Side-chain edits in a nanobody designed against a VRR-NUC domain-containing protein

The target was a VRR-NUC domain-containing protein: MLDDEPMIELEGDRKKGKVEKRKLLERDIENAVCKYARDRYGMKAEKFTSPGRRAVPDRLFTVPCRRQGGFLFFIEFKAPGKKPTEKQERDHEERRQMGCKVFVVDDIDRGKKIVDAMYAFASEL

The starting nanobody, numbered sequentially along its chain, was: QLQLVESGGGLVQAGGSMRLSCAASRNVADLVVGWHRQAPGKQRELVAKILWTIIAYADSVKGRFTISRDNTKNTVYLQMNSLKVEDTAVYYCAARNPTTTKPYWGQGTQVTVSS

Folding the sequences together gives this model.
Amino acid sequence: MLDDEPMIELEGDRKKGKVEKRKLLERDIENAVCKYARDRYGMKAEKFTSPGRRAVPDRLFTVPCRRQGGFLFFIEFKAPGKKPTEKQERDHEERRQMGCKVFVVDDIDRGKKIVDAMYAFASEL
Amino acid sequence: QLQLVESGGGLVQAGGSMRLSCAASRNVADLVVGWHRQAPGKQRELVAKILWTIIAYADSVKGRFTISRDNTKNTVYLQMNSLKVEDTAVYYCAARNPTTTKPYWGQGTQVTVSS
Repeated sequence: MLDDEPMIELEGDRKKGKVEKRKLLERDIENAVCKYARDRYGMKAEKFTSPGRRAVPDRLFTVPCRRQGGFLFFIEFKAPGKKPTEKQERDHEERRQMGCKVFVVDDIDRGKKIVDAMYAFASEL
Repeated sequence: QLQLVESGGGLVQAGGSMRLSCAASRNVADLVVGWHRQAPGKQRELVAKILWTIIAYADSVKGRFTISRDNTKNTVYLQMNSLKVEDTAVYYCAARNPTTTKPYWGQGTQVTVSS
């Protein structure tokens, strides 16, 4: 079975012993959203790391915005229903206070919606 | 197709306040909605734009103008306080769907600030 195929677990079916699809992993959501951003809009969607600071957002997105230069936003990816840690939330809020856009995504469709919206917001009206 | 209708413009004394409304013909909660203005002989300029909780203002209006919206009425507002003669312009509402390349524009509403 290929790792990039999404699998969904149904809570109600567990009591009957049915074999369920696996839950989507954080990596599955991250890969799908990053691929969408690159393929549809030509964005960069690069791993963001900072030596000595582990609570930074997972990905930095760069939007092609020729008239105004670059436009950037961060996404922290989570498995479905999972939340950022307290350290992550502090880092995210510090960046937001500096004017950065930081989103938390635990769902592919929501991630795609954010990507669409950030492209639209970066463009002139 | 999306239609945008601005209202609330008129004559106001410097230092006064005015609220503009942009009524949309359908839901705009997930669109970038913005206010632009154009004074005679000048290029149209962005005043403010809003998407979800993300807001941007032109430097010239920051601290004086507030953009907001009421999604139950499909309406976006521009509250303008501490108005200056330099704010005199036709104010346009614009909205952009992420899946299209061109914004929809309203017809504009005149704001005139007298000294």

All structures and binding outcomes here are predictions, with no experimental measurements behind them.

The first trial was I50W+A56L, in the binder's CDR2 loop. A56 rested against target F121, which I50 only grazed. The variant scored below the starting design, which remained the running best. It had no reliable pose, though two larger side chains may have crowded F121.

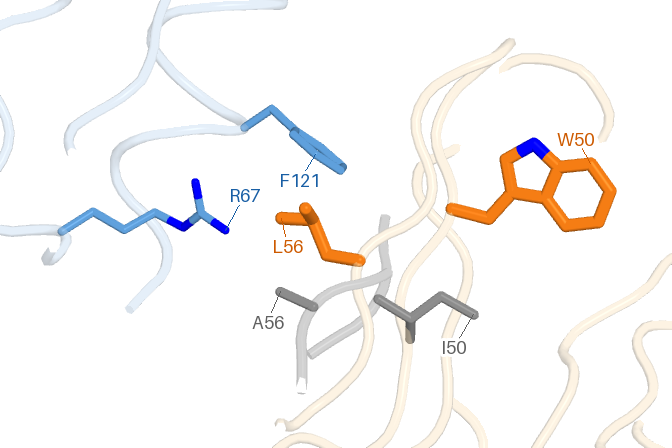
I50W+A56L near target R67 and F121, with old side chains in gray, new ones in orange and target residues in blue. Throughout, dashed lines are the polar contacts of just the one model drawn; some don't hold up in repeat predictions, and the text doesn't count them.

In G34I+K49R, the original glycine brushed target L125, while the lysine lay against target F121 and hydrogen-bonded to its backbone. Predicted affinity decreased. The new contacts were uncertain, and either the bulk of isoleucine or the broader tip of arginine could have fitted poorly.

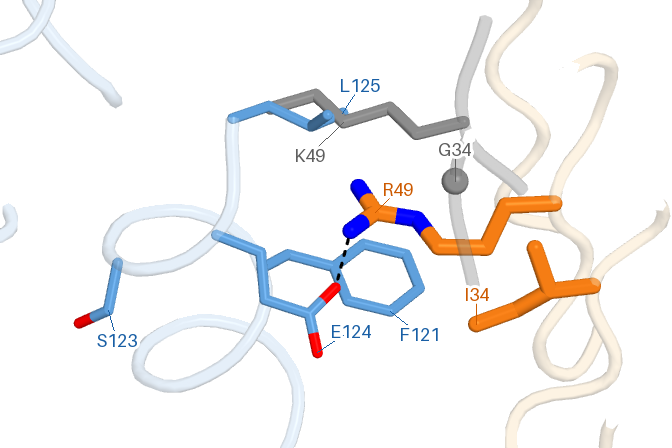
G34I+K49R beside target F121, E124 and L125.

R96H replaced a CDR3 arginine that leaned on target L125. Predicted binding was about the same, and the edit was not kept. Histidine made only glancing contact with target A120, suggesting that the arginine's packing had contributed little.

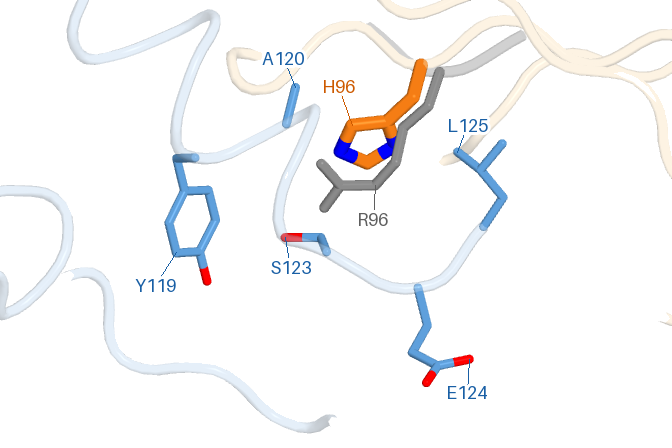
R96H with target A120, E124 and L125.

L51M+P98I changed two residues facing a target helix: L51 touched its A117 and F121, and P98 its D116, A117 and A120. The pair was expected to hurt. No dependable pose emerged, but losing proline's rigidity or leucine's branched shape might have loosened the fit.

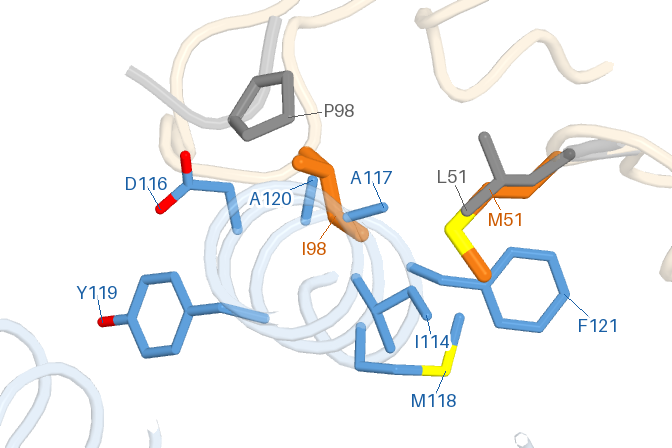
L51M+P98I overlaid on the earlier design's pose, along target D116, A117, A120 and F121.

V32K+R96K introduced two lysines. V32, in CDR1, sat among target A120, F121 and L125, and binder R96 also met L125. Predicted binding was far weaker, and the binder could not be placed with confidence. Burying a charge at position 32 was a plausible cause, although neither edit was tested alone.

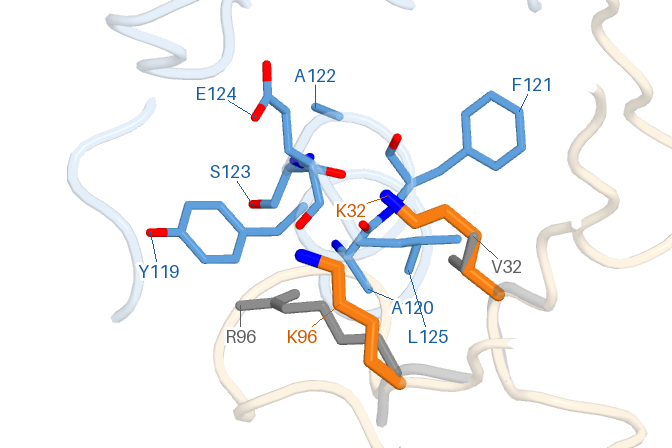
V32K+R96K superimposed on the earlier pose, near target A120, F121 and L125.

P103V altered a CDR3 proline that had no consistent contact with the target. It scored above the running best and was carried forward. Valine made no steady contact either, so the interface did not explain the gain; a change in loop shape was one possibility.

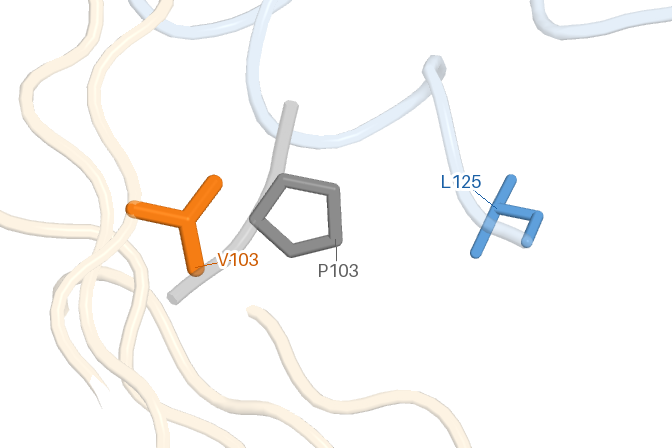
P103V, shown with target L125.

T53R put arginine in place of a CDR2 threonine touching target D4. The edit was predicted to be tolerated, with no real gain, and T53 stayed. The new side chain lay near the target's R96, where repulsion may have offset any benefit from the acidic residues nearby.

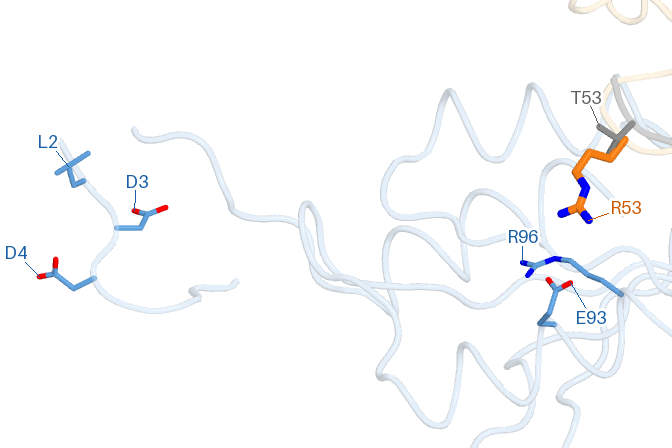
T53R among target D3, D4, E93 and R96.

Next came L51T+I54V. Binder L51 covered target A117 and F121, while I54 nestled against target K101, M118 and F121. Predicted affinity decreased sharply. The pose was uncertain, but both replacements were smaller, and threonine more polar, so they probably covered this largely hydrophobic patch less well.

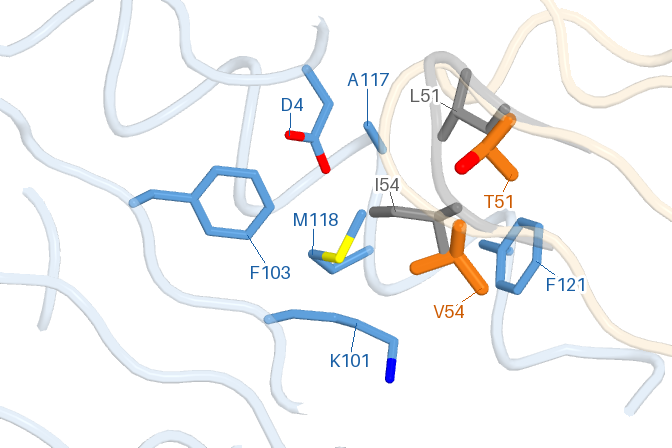
L51T+I54V laid over the earlier pose, with target K101, A117, M118 and F121.

K49S shortened the lysine that packed against target F121 and bonded to its backbone. This single edit was predicted to be highly damaging, and it left no trustworthy pose. Serine was presumably too short to supply either interaction.

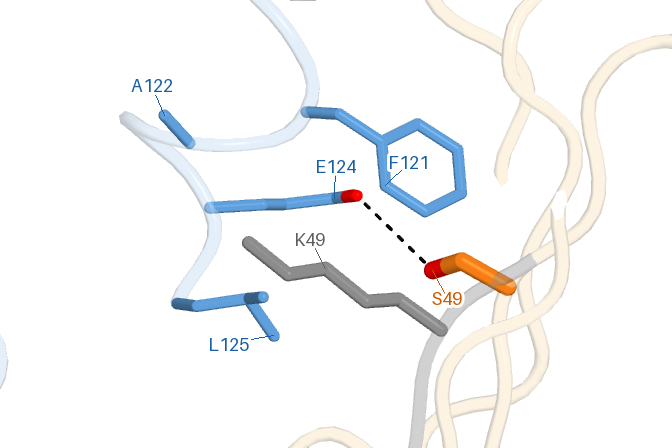
K49S near target F121, E124 and L125.

W52N+T99Y exchanged a tryptophan lying across target F103, I114 and A117, and a threonine touching target D116. The variant scored far below the running best. Its contacts could not be assigned. Losing the broad indole surface was a likely cost, though the bulky tyrosine could have contributed.

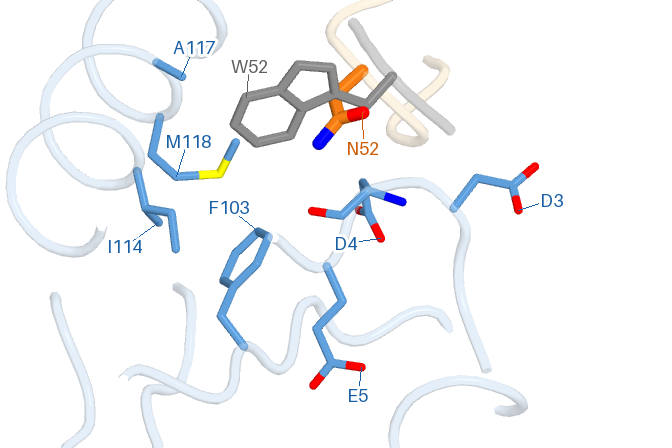
W52N placed on the earlier pose, facing target F103, I114 and A117.

V32L+W52H swapped the same tryptophan for a smaller ring and enlarged the valine beside target A120 and F121. Predicted binding was much weaker, again without a reliable pose. Histidine, like asparagine, may have offered too little hydrophobic surface, but leucine's effect could not be separated out.

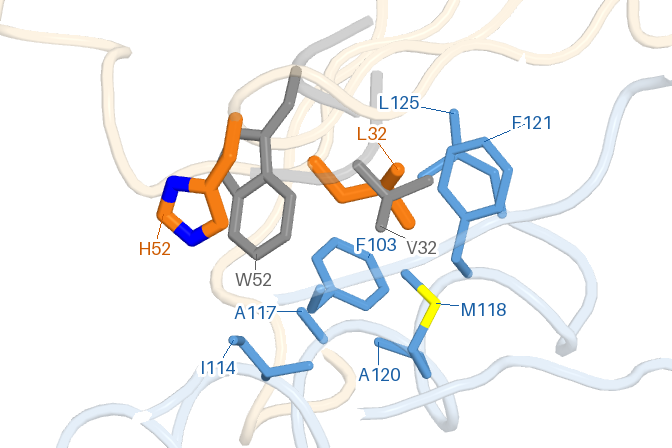
V32L+W52H with target F103, I114, A120 and F121.

In V32I+T101R, the valine on target A120 and F121 gained a methyl group, and a CDR3 threonine with no steady target contact became arginine. Predicted affinity increased, and both edits joined P103V in the running best. I32 kept the same partners, while R101 had no lasting contact. Binder T99 switched from packing against target D116 to hydrogen-bonding with it, and P98 lost touch with target A120. Fuller packing, the new bond or the added charge might each have helped.

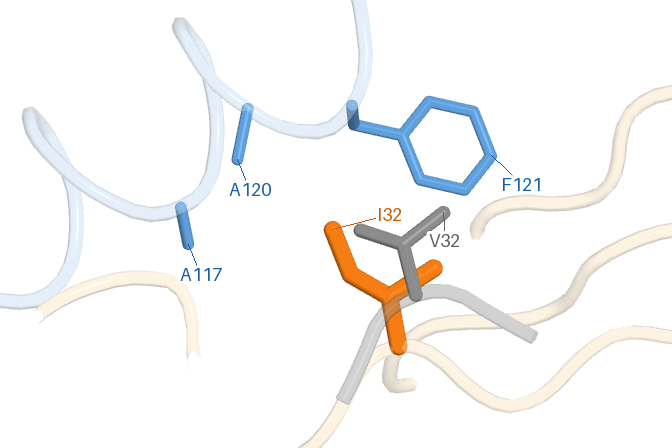
V32I beside target A117, A120 and F121.

L51M+I54F returned to the leucine on target A117 and F121 and the isoleucine on target K101, M118 and F121. The pair was expected to hurt badly. Yet all those contacts persisted, and F54 also reached target F103. The contacts alone did not account for the loss, which may have reflected a strained fit.

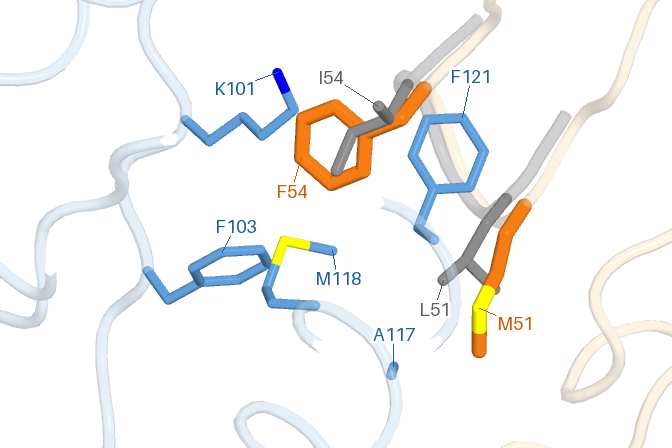
L51M+I54F against target K101, F103, A117, M118 and F121.

I32Q+I55V replaced two isoleucines, the first seated on target A120 and F121, the second just skimming F121. Predicted affinity decreased steeply. Q32 retained F121 but lost A120, V55 remained peripheral, and binder T99 regained packing against target D116. As with lysine earlier, a polar side chain at position 32 seemed the likelier problem.

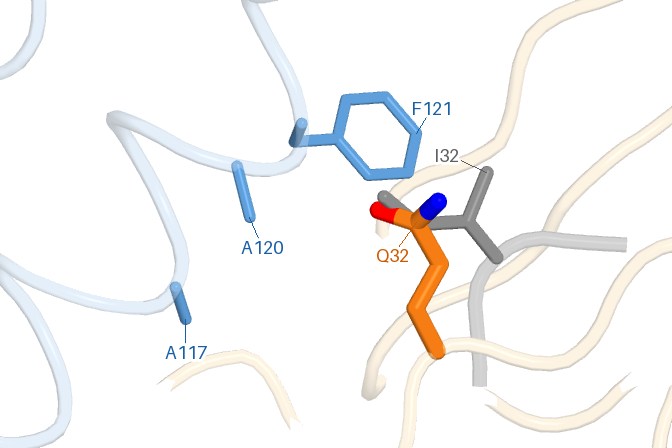
I32Q next to target A117, A120 and F121.

L51I+R96L moved the branch point of the side chain on target A117 and F121, and removed an arginine that by now only grazed target A120. The combination was predicted to be advantageous and became the running best. I51 touched only F121, and L96 lay against target E124. Elsewhere, binder D30 formed a salt bridge with target R110, W52 also reached R110, and K49 added a hydrogen bond to the backbone of E124. The benefit may have come from this wider resettling, and neither edit could be credited alone.

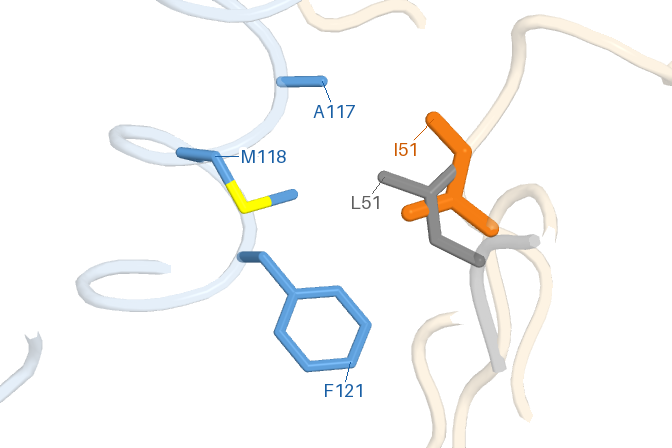
L51I with target A117, M118 and F121.

K49Y+W52D followed. K49, though near the target's positive R67, bonded to the backbone of target F121 and E124 and packed against F121 and L125. W52 spanned target F103, R110, I114 and A117. The variant scored far below the running best and had no credible pose. Tyrosine probably could not reproduce lysine's bonds, and aspartate seemed ill suited to a mostly nonpolar surface.

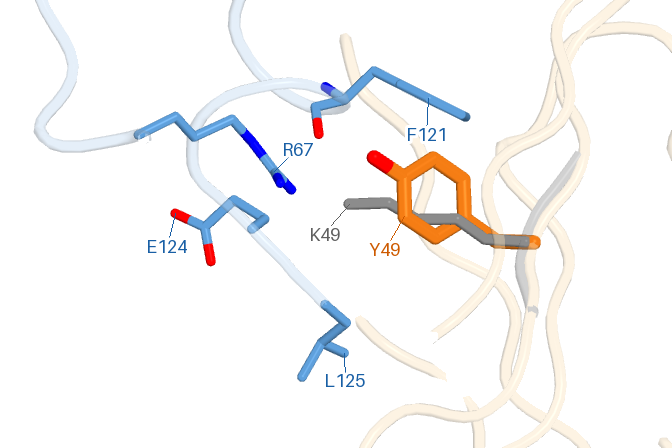
K49Y overlaid on the earlier pose, near target R67, F121, E124 and L125.

I54W+L96Y placed aromatic rings where isoleucine met target K101, F103, M118 and F121, and where leucine met target E124. Predicted binding was weaker. W54 traded M118 for target C100, and Y96 shifted to target A120. The large ring at position 54 may have been unable to settle where isoleucine had.

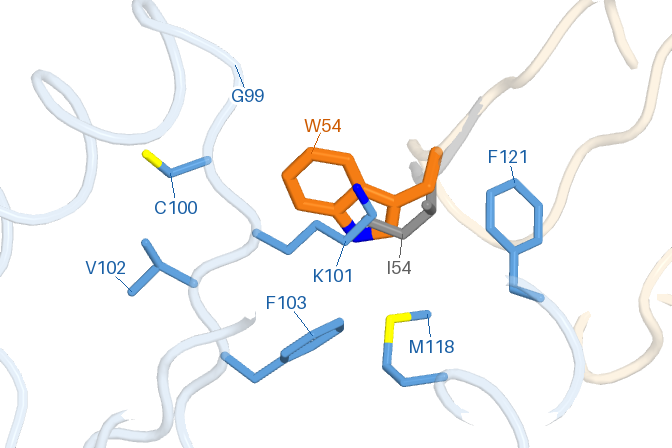
I54W among target C100, K101, F103, M118 and F121.

K49Q+I55Y changed the lysine bonded to the backbone of target F121 and E124, along with the isoleucine that brushed F121. Predicted affinity decreased greatly, and the pose was unresolved. Glutamine can donate hydrogen bonds, but perhaps lacked the necessary reach and charge; tyrosine might also have interfered.

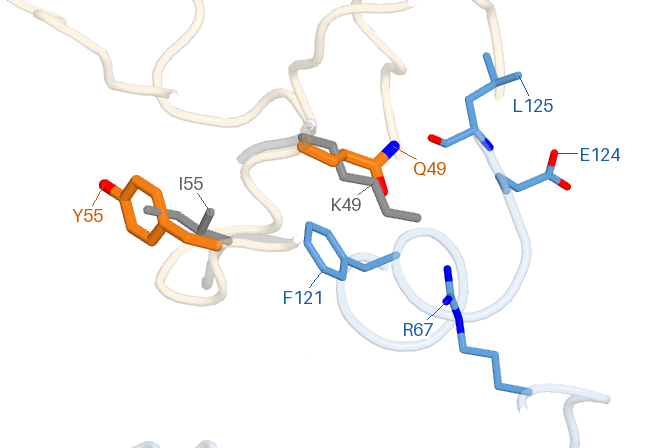
K49Q+I55Y superimposed on the earlier pose, with target R67, F121, E124 and L125.

The best design overall carried V32I+L51I+R96L+T101R+P103V. It scored far above the start, and its confidently predicted interface included a salt bridge from binder R101 to target E124. Its sequence was: QLQLVESGGGLVQAGGSMRLSCAASRNVADLIVGWHRQAPGKQRELVAKIIWTIIAYADSVKGRFTISRDNTKNTVYLQMNSLKVEDTAVYYCAALNPTTRKVYWGQGTQVTVSS

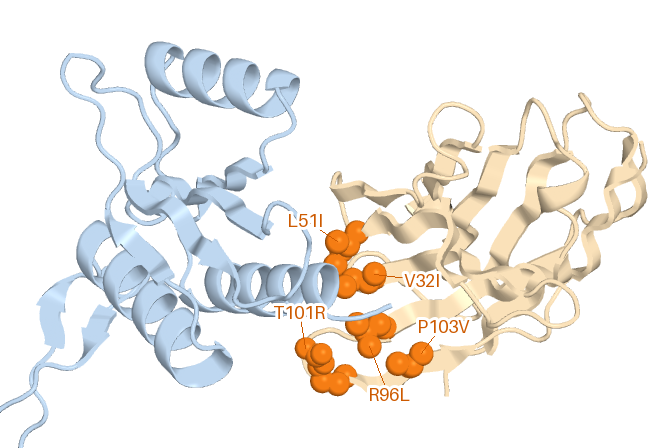
The whole final complex, with the target in pale blue, the binder in pale orange and side chains that differ from the start as orange spheres.

The predictions favored a binder that surrounded target F121 with medium-sized aliphatic side chains: isoleucine at 32, 51 and 54, with a small alanine at 56. They also favored tryptophan at 52 to cover target F103, I114 and A117, and lysine at 49 to reach the backbone at the end of the helix. Around this core, binder D30, T99 and R101 made polar contacts with target R110, D116 and E124, respectively, while P98 lay along the helix. Positions 53 and 96 each tolerated a substitution, and valine was preferred to proline at binder position 103.

The changes to avoid, by these predictions, were replacing K49 or W52, putting polar side chains at 32 or 51, and making I54 smaller or aromatic. Of those warnings, only the one for K49 rested on an isolated edit; the others were inferred from pairs.